The target is a TusA family sulfurtransferase from Thiomicrospira, or possibly one domain of it. Its binding site is a mostly helical surface, where nonpolar side chains lie among lysines and other polar residues, bordered by loops.

Target sequence: MFEVDLRGLVCPMPLIRLKKVLVEQRDVAEFKLLLSDRGALKDVPAFCHQAGLDAEVSKDEETLIIWVKRRQNTIEQDKI

The starting design was a 77-residue minibinder: SMSPRELRIRMINVATDVAFGKEGEKPRLAEAKKRFARILSFGQLRLFKDFIRRYMPEYAEELLRIVDAVEAEKANN

In silico complex, binder last:
Amino acid sequence: MFEVDLRGLVCPMPLIRLKKVLVEQRDVAEFKLLLSDRGALKDVPAFCHQAGLDAEVSKDEETLIIWVKRRQNTIEQDKI
Amino acid sequence: SMSPRELRIRMINVATDVAFGKEGEKPRLAEAKKRFARILSFGQLRLFKDFIRRYMPEYAEELLRIVDAVEAEKANN
């Protein structure tokens, strides 16, 4: 599990940062994103869907959290 | 029609794939040009340049060189 603090960042910076972390941490299967921008609630799940990643939105007290998980054997472009 | 969110995500993906690499490998110039040209329309390239300058200034020299090449090729076709 890898924690990514994205609080204080506004669109599009949370996604740009997430993308860089995903490339840099190729061996990590799960990421905990800490967010403050509500726009990320739509952008991050939408990105994950296109990228073949699982996204789960939650809260911990006042902090917005999205769990991002790599799928096993994911081939993002090909399913129909 | 493409929504603003869809365009934003598309610009993020194509810019970061080139700047950060995909699967640990940056594409060669020719492949990067093909991705920009296929994913973004000619009209969207201006918006893309503004996006790069504003949000990815560290990579602007690299990325804008590619965008300019794509614009030149589209203008000559």
């Amino acid at each position: 599990m890898f924690e990514v603090d994205l609080r204080g960042l506004v669109c599009p910076m949370p996604l740009i940062r997430l993308k860089k972390v995903l490339v840099e941490q190729r061996d990590v299967a799960e990421f905990k994103l800490l967010l403050s921008d509500r726009g990320a609630l739509k952008d991050v799940p939408a990105f994950c869907h296109q990228a073949g990643l699982d996204a789960e939105v939650s809260k911990d007290e006042e902090t917005l959290i999205i769990w991002v998980k790599r799928r096993q054997n994911t081939i993002e472009q090909d399913k129909i | 029609s493409m929504s603003p969110r869809e365009l934003r995500i598309r610009m993020i993906n194509v810019a970061t794939d080139v700047a950060f690499g995909k699967e640990g490998e940056k594409p060669r110039l020719a492949e990067a040009k093909k991705r920009f040209a296929r994913i973004l329309s000619f009209g969207q390239l201006r918006l893309f340049k503004d996006f790069i300058r504003r949000y990815m200034p560290e990579y602007a020299e690299e990325l804008l060189r590619i965008v300019d090449a794509v614009e030149a090729e589209k203008a000559n076709n």

All structures and effects on binding described here came from computational prediction rather than laboratory experiment.

At the start, the binder's first helix ran across the target's L15, I16, K19 and F47, while its third helix covered the target's P12 and M13. Each trial mutated the best binder so far, called the working design.

Trial 1 made N13L in the first helix, where the asparagine hydrogen-bonded to the target's K19 and lay against F47. This binder was predicted to bind more strongly and became the working design. Leucine touched the target's F47 and Q50, and the binder's I9 gained contact with the target's A46, F47 and Q50. Nonpolar packing beside the aromatic ring probably outweighed the lost hydrogen bond.

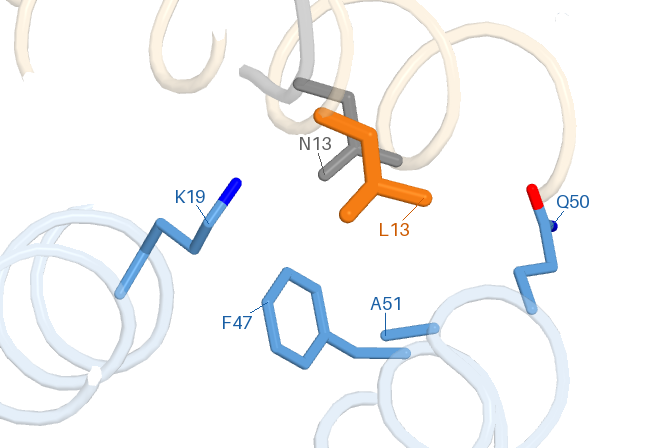
N13L near the target's K19, F47, Q50 and A51, with the old side chain gray, the new one orange and target residues blue. Throughout, dashed lines are the polar contacts of just the one model drawn; a bond that most other predictions lack is treated as absent in the text.

Trial 2 made K22R, replacing a loop lysine that formed a salt bridge with the target's D78. Compared with the working design, it showed no change in predicted affinity and was set aside. Arginine instead hydrogen-bonded to the backbone of the target's I80, apparently an even trade.

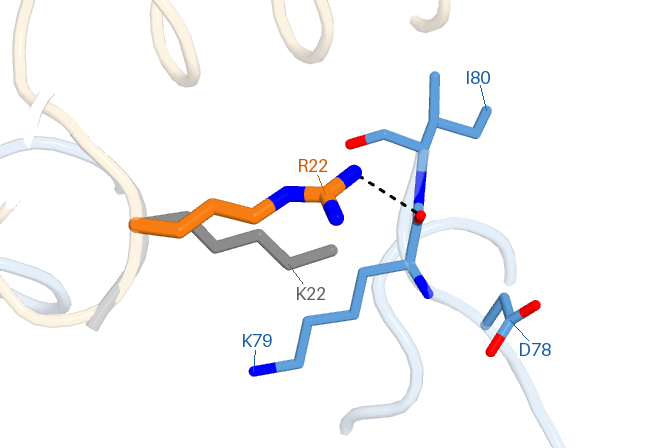
K22R near the target's D78, K79 and I80.

Trial 3 combined F20M and R35Q. In the first helix, F20 rested on the target's I16, K19, K20 and V23; R35, in the second, had no lasting contact. With both mutations, modelled binding stayed put, and neither was kept. Methionine retained only the target's K19 and K20, and Q35 made no contact, but the binder picked up contacts with the target's D43, Q50 and K19 elsewhere, which may have compensated.

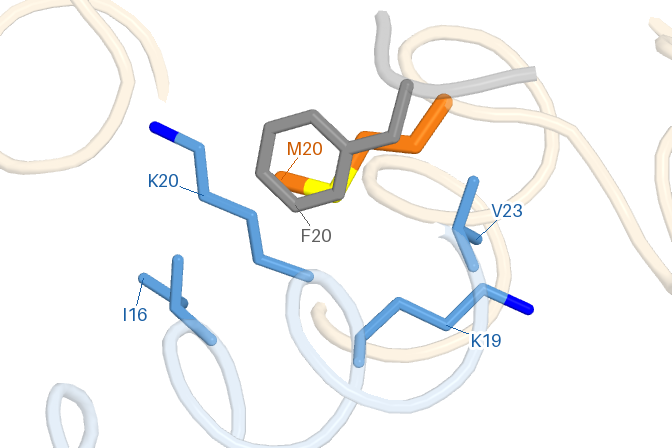
F20M near the target's I16, K19, K20 and V23.

Trial 4 made K33M, at a second-helix position with no steady hold on the target. Its predicted binding was judged better, and it joined the working design. Methionine did not reach the target either, although the binder's T16 now touched the target's I16. The contacts offered no clear explanation, so any benefit was presumably indirect.

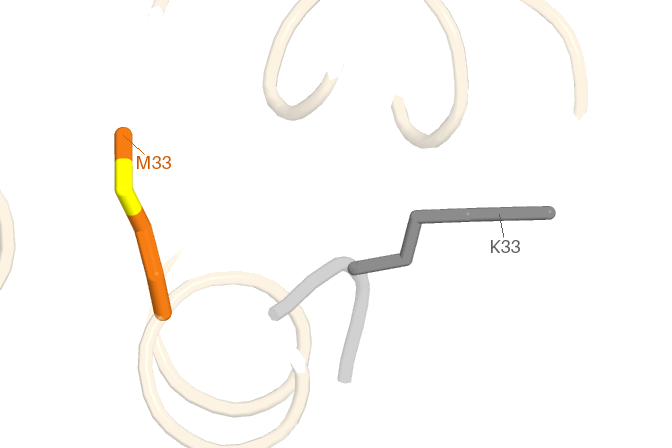
K33M, with the old binder laid onto the new pose and no target residue close enough to draw.

Trial 5 made E25T in the second helix, where glutamate only grazed the target's R26. Predicted affinity stayed level, and the working design was unchanged. Threonine lost that touch, which had probably contributed little.

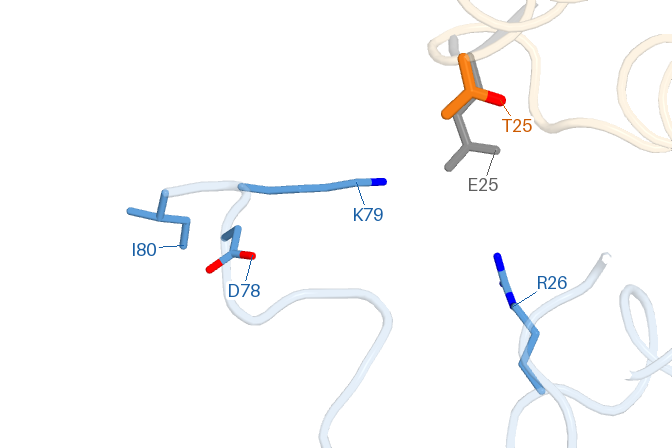
E25T near the target's R26, D78, K79 and I80.

Trial 6 evaluated Y59F, at a loop tyrosine that brushed the target's K20. This binder was expected to bind about as strongly as the working design and was not kept. Phenylalanine made no regular contact, suggesting that the hydroxyl was dispensable.

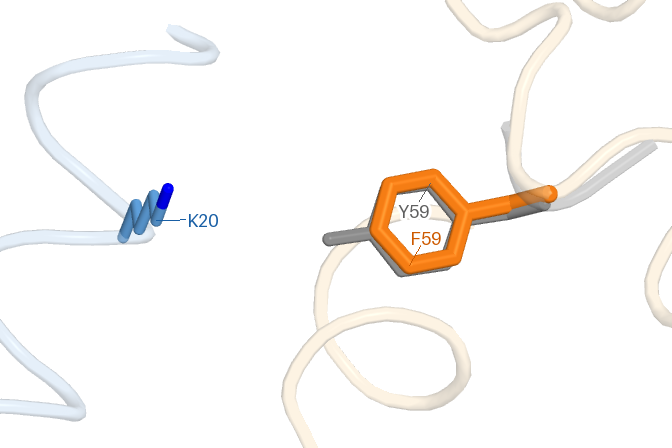
Y59F near the target's K20.

Trial 7 made R8Q, removing a first-helix arginine that touched the target's C11 and formed a salt bridge with D43. The binder carrying it showed essentially unchanged predicted affinity, so R8 stayed. Glutamine only skimmed the target's C11 and P12. Exposed salt bridges often add little because water competes for both charges, which may have applied here.

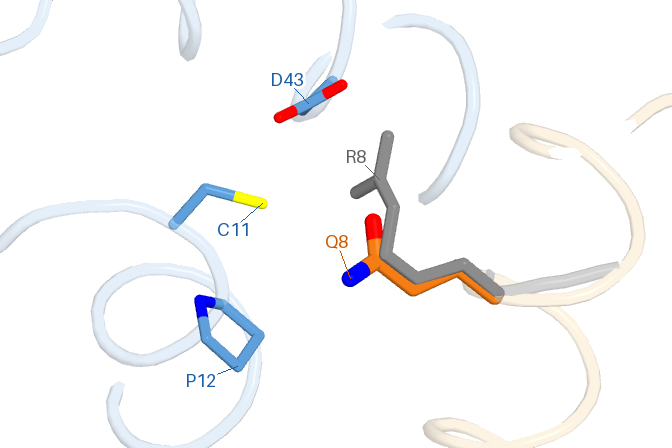
R8Q near the target's C11, P12 and D43.

Trial 8 paired E6R with Y55F. In the first helix, E6 lightly touched the target's Q50; in the third, Y55 covered the target's P12 and M13. Computed binding held steady, and the pair was left behind. R6 made a backbone hydrogen bond with the target's Q50, while F55 preserved the tyrosine's contacts, suggesting that the ring mattered more than its hydroxyl.

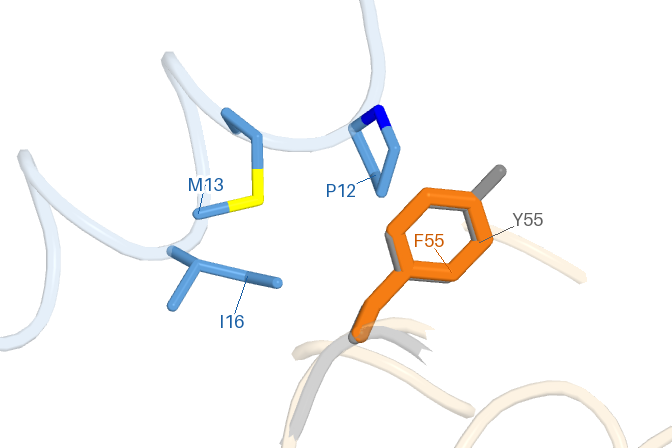
Y55F near the target's P12, M13 and I16.

Trial 9 paired D17E with Y55R. In the first helix, D17 formed a salt bridge with the target's K19, while Y55 lay over the target's P12 and M13. Predicted binding was judged far worse, and both were rejected. The binder could not be placed reliably. A charge on that nonpolar patch was a plausible cause, but so was the longer acid, and the two were not separated.

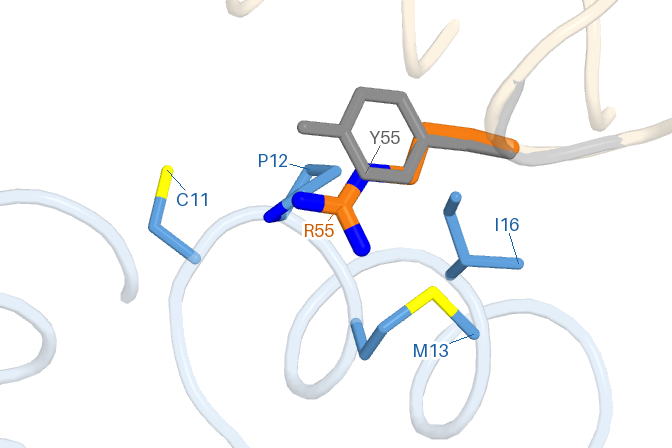
Y55R, with the variant laid onto the earlier design's pose, near the target's C11, P12, M13 and I16.

Trial 10 combined R5Y and M33L. In the first helix, R5 formed a salt bridge with the target's D43 but also pressed against the positively charged K42; the binder's M33 had no target contact. Predicted affinity rose, and both entered the working design. Tyrosine hydrogen-bonded to the backbone of the target's K42 and D43 and to the D43 side chain, and leaned on D43 and A46. L33 stayed clear of the target. Replacing charge repulsion with a ring that both packed and hydrogen-bonded could explain the gain, though neither mutation was tested alone.

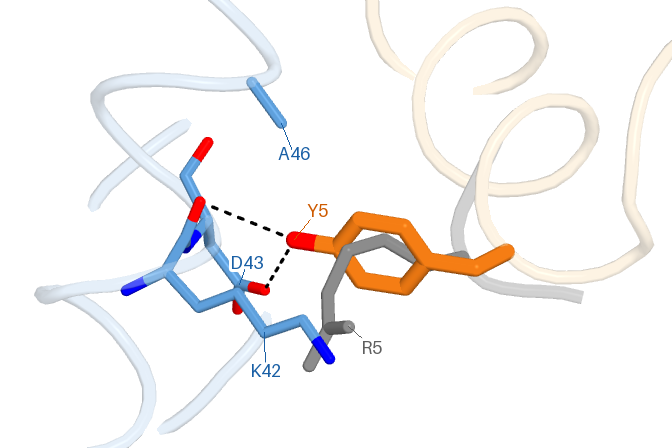
R5Y near the target's K42, D43 and A46.

Trial 11 evaluated V14L, at a first-helix position without persistent target contact. This binder was predicted to match the working design and was dropped. Leucine made no contact either, so its extra bulk probably had nothing to act on.

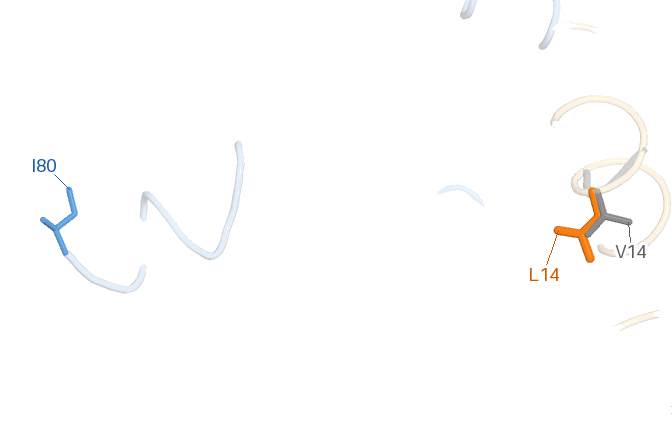
V14L near the target's I80.

Trial 12 made L47K in the third helix, where the leucine lay away from the target. Against the working design, modelled affinity showed no real change, and L47 was retained. Lysine was also out of reach, which likely explained why the charge was tolerated.

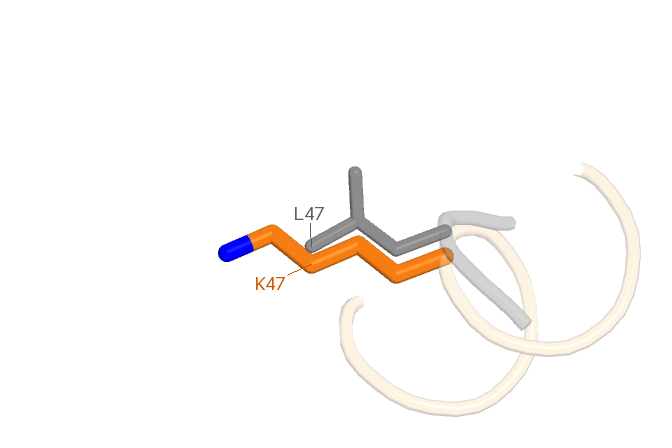
L47K, with no target residue close enough to draw.

Trial 13 made Y5S, replacing the tyrosine that engaged the target's K42, D43 and A46. Predicted binding went down, so Y5 stayed. Serine held none of those contacts, and the binder's E6 and L13 lost their links to the target's Q50 and A51, respectively. A hydroxyl alone was apparently insufficient without the ring's reach and surface.

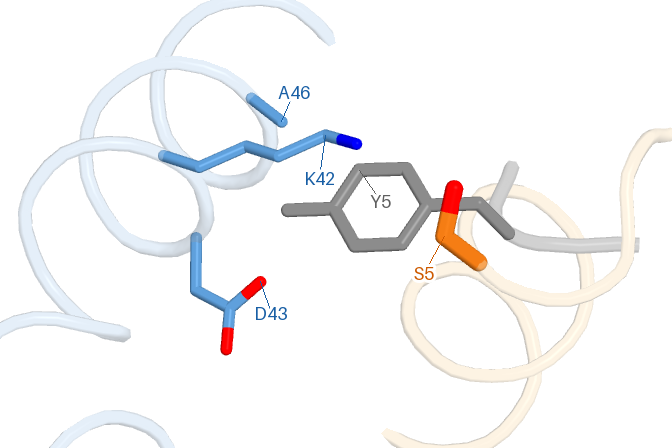
Y5S near the target's K42, D43 and A46.

Trial 14 made T16Q in the first helix, where threonine nestled against the target's I16 and K19. Its computed binding was judged much worse, and it was discarded. No trustworthy bound arrangement emerged. The longer, polar glutamine may not have fitted a space suited to compact threonine.

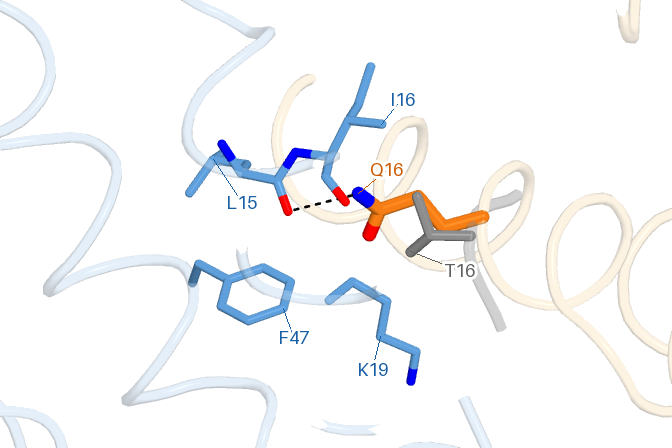
T16Q near the target's L15, I16, K19 and F47.

Trial 15 made E6M, at a glutamate that now shared a backbone hydrogen bond with the target's Q50. Predicted affinity stayed level, and E6 remained. Methionine lay against that same target residue instead. Together with the earlier arginine variant, this suggested a permissive position.

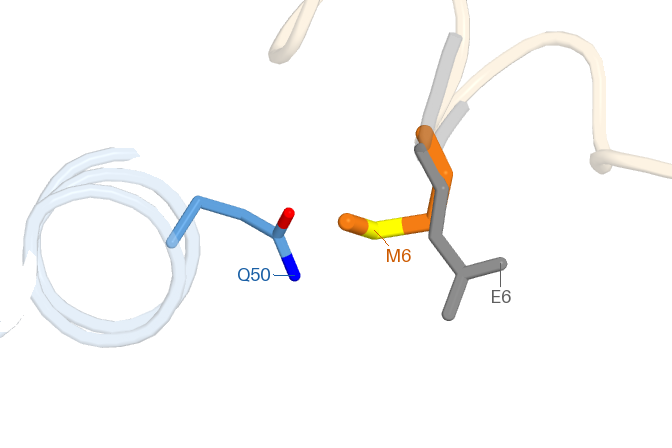
E6M near the target's Q50.

Trial 16 evaluated L13V with F20G. The binder's L13 touched the target's F47, Q50 and A51, and F20 spanned the target's I16, K19, K20 and V23. This binder was predicted to bind far more weakly and was rejected. Its position on the target was uncertain. Both mutations removed nonpolar surface and introduced residues less favorable to a helix, so either or both could have been responsible.

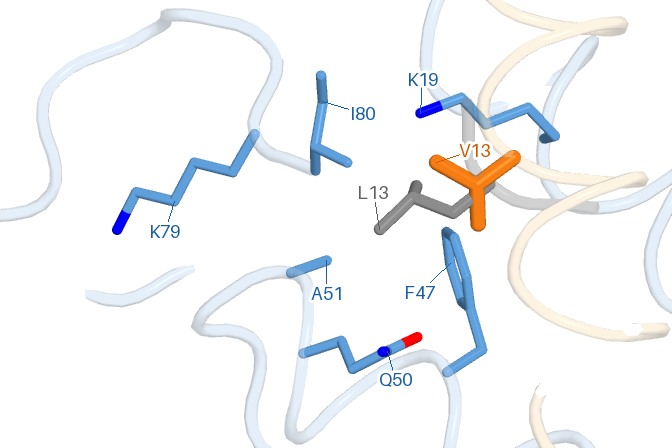
L13V near the target's K19, F47, Q50, A51, K79 and I80.

Trial 17 made R28M, at a second-helix arginine with no stable target contact. The binder carrying it showed about the same predicted affinity and was not adopted. Methionine likewise made no contact, so the charge seemed unimportant to the interface.

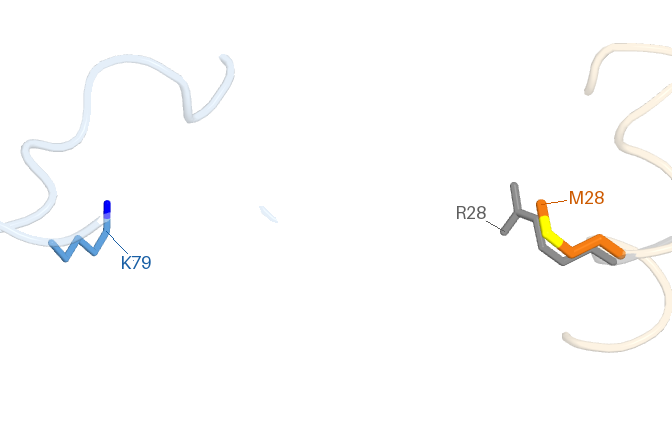
R28M near the target's K79.

Trial 18 paired F20W with R28Q. The binder's F20 sat on the target's I16, K19, K20 and V23, while R28 did not engage the target. Modelled binding went down sharply, and neither was kept. Tryptophan touched the same residues as phenylalanine, and Q28 touched none. The binder's R8 gained contact with the target's C11, and T16 a hydrogen bond to the target's K19, but the binder's E6, R10 and L13 lost contacts around the target's Q50 and A51. The larger ring may have shifted the helix. Since position 28 had tolerated methionine, tryptophan was the likelier cause, though this was not isolated.

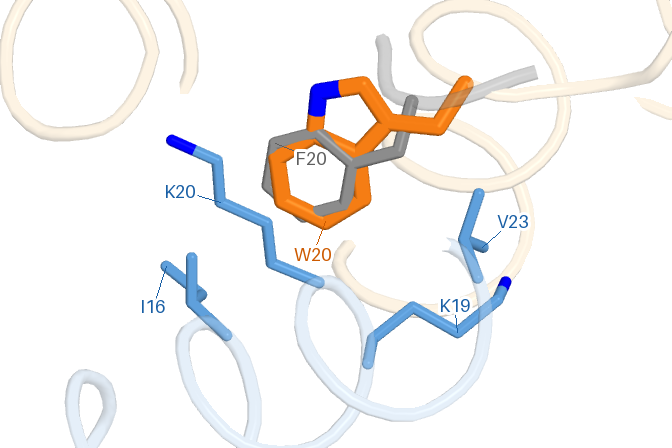
F20W near the target's I16, K19, K20 and V23.

Trial 19 made F20I, again replacing the ring that lay across the target's I16, K19, K20 and V23. Its predicted binding was judged far worse, so F20 stayed. The complex could not be modelled with confidence. Isoleucine branches close to the backbone and may lack the reach of phenylalanine or flexible methionine, suggesting that shape mattered as well as hydrophobicity.

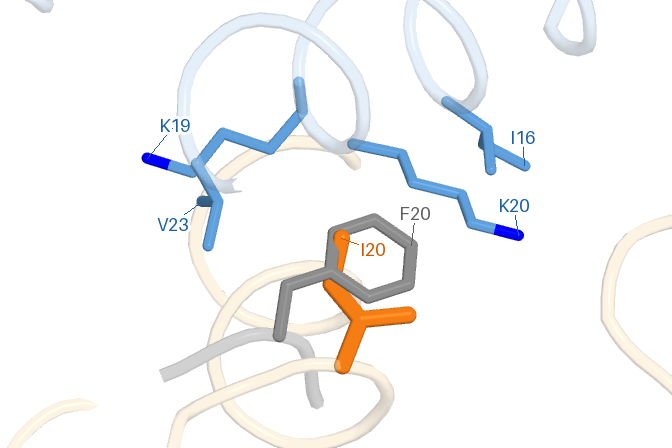
F20I near the target's I16, K19, K20 and V23.

The best design overall came from trial 10 and differed from the start by R5Y, N13L and K33L. It was predicted to bind far better than the starting design, with a confidently modelled interface.

Final sequence: SMSPYELRIRMILVATDVAFGKEGEKPRLAEALKRFARILSFGQLRLFKDFIRRYMPEYAEELLRIVDAVEAEKANN

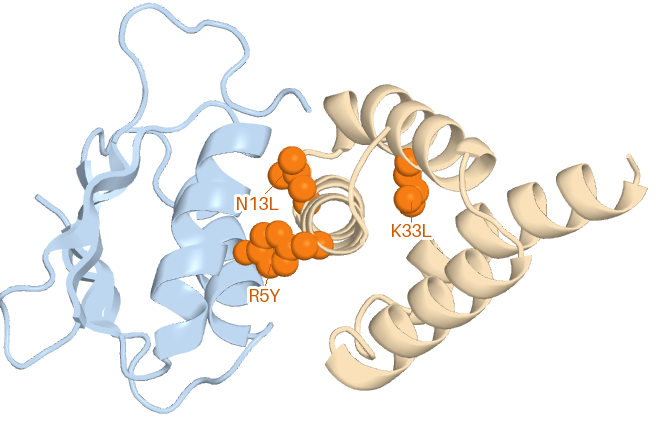
The final complex, with the target pale blue, the binder pale orange and side chains that differ from the start as orange spheres.

The predictions favored an interface carried by the binder's first helix. Position 5 suited tyrosine, reaching the target's K42, D43 and A46, and I9 and L13 supplied nonpolar contact around the target's F47. Position 16 suited compact threonine, with D17 beside it pairing with the target's K19. Position 20 suited phenylalanine over the target's I16, K19, K20 and V23, with methionine a possible substitute. On the third helix, the aromatic F51 and Y55 covered the target's P12. Away from the interface, position 33 favored methionine over lysine for unclear reasons and ended as leucine, while other peripheral mutations changed little.

The predictions argued against serine at binder position 5, glutamine at 16 and isoleucine at 20. Tryptophan or glycine at 20, valine at 13, glutamate at 17 and arginine at 55 also warranted caution, although each appeared only alongside another mutation.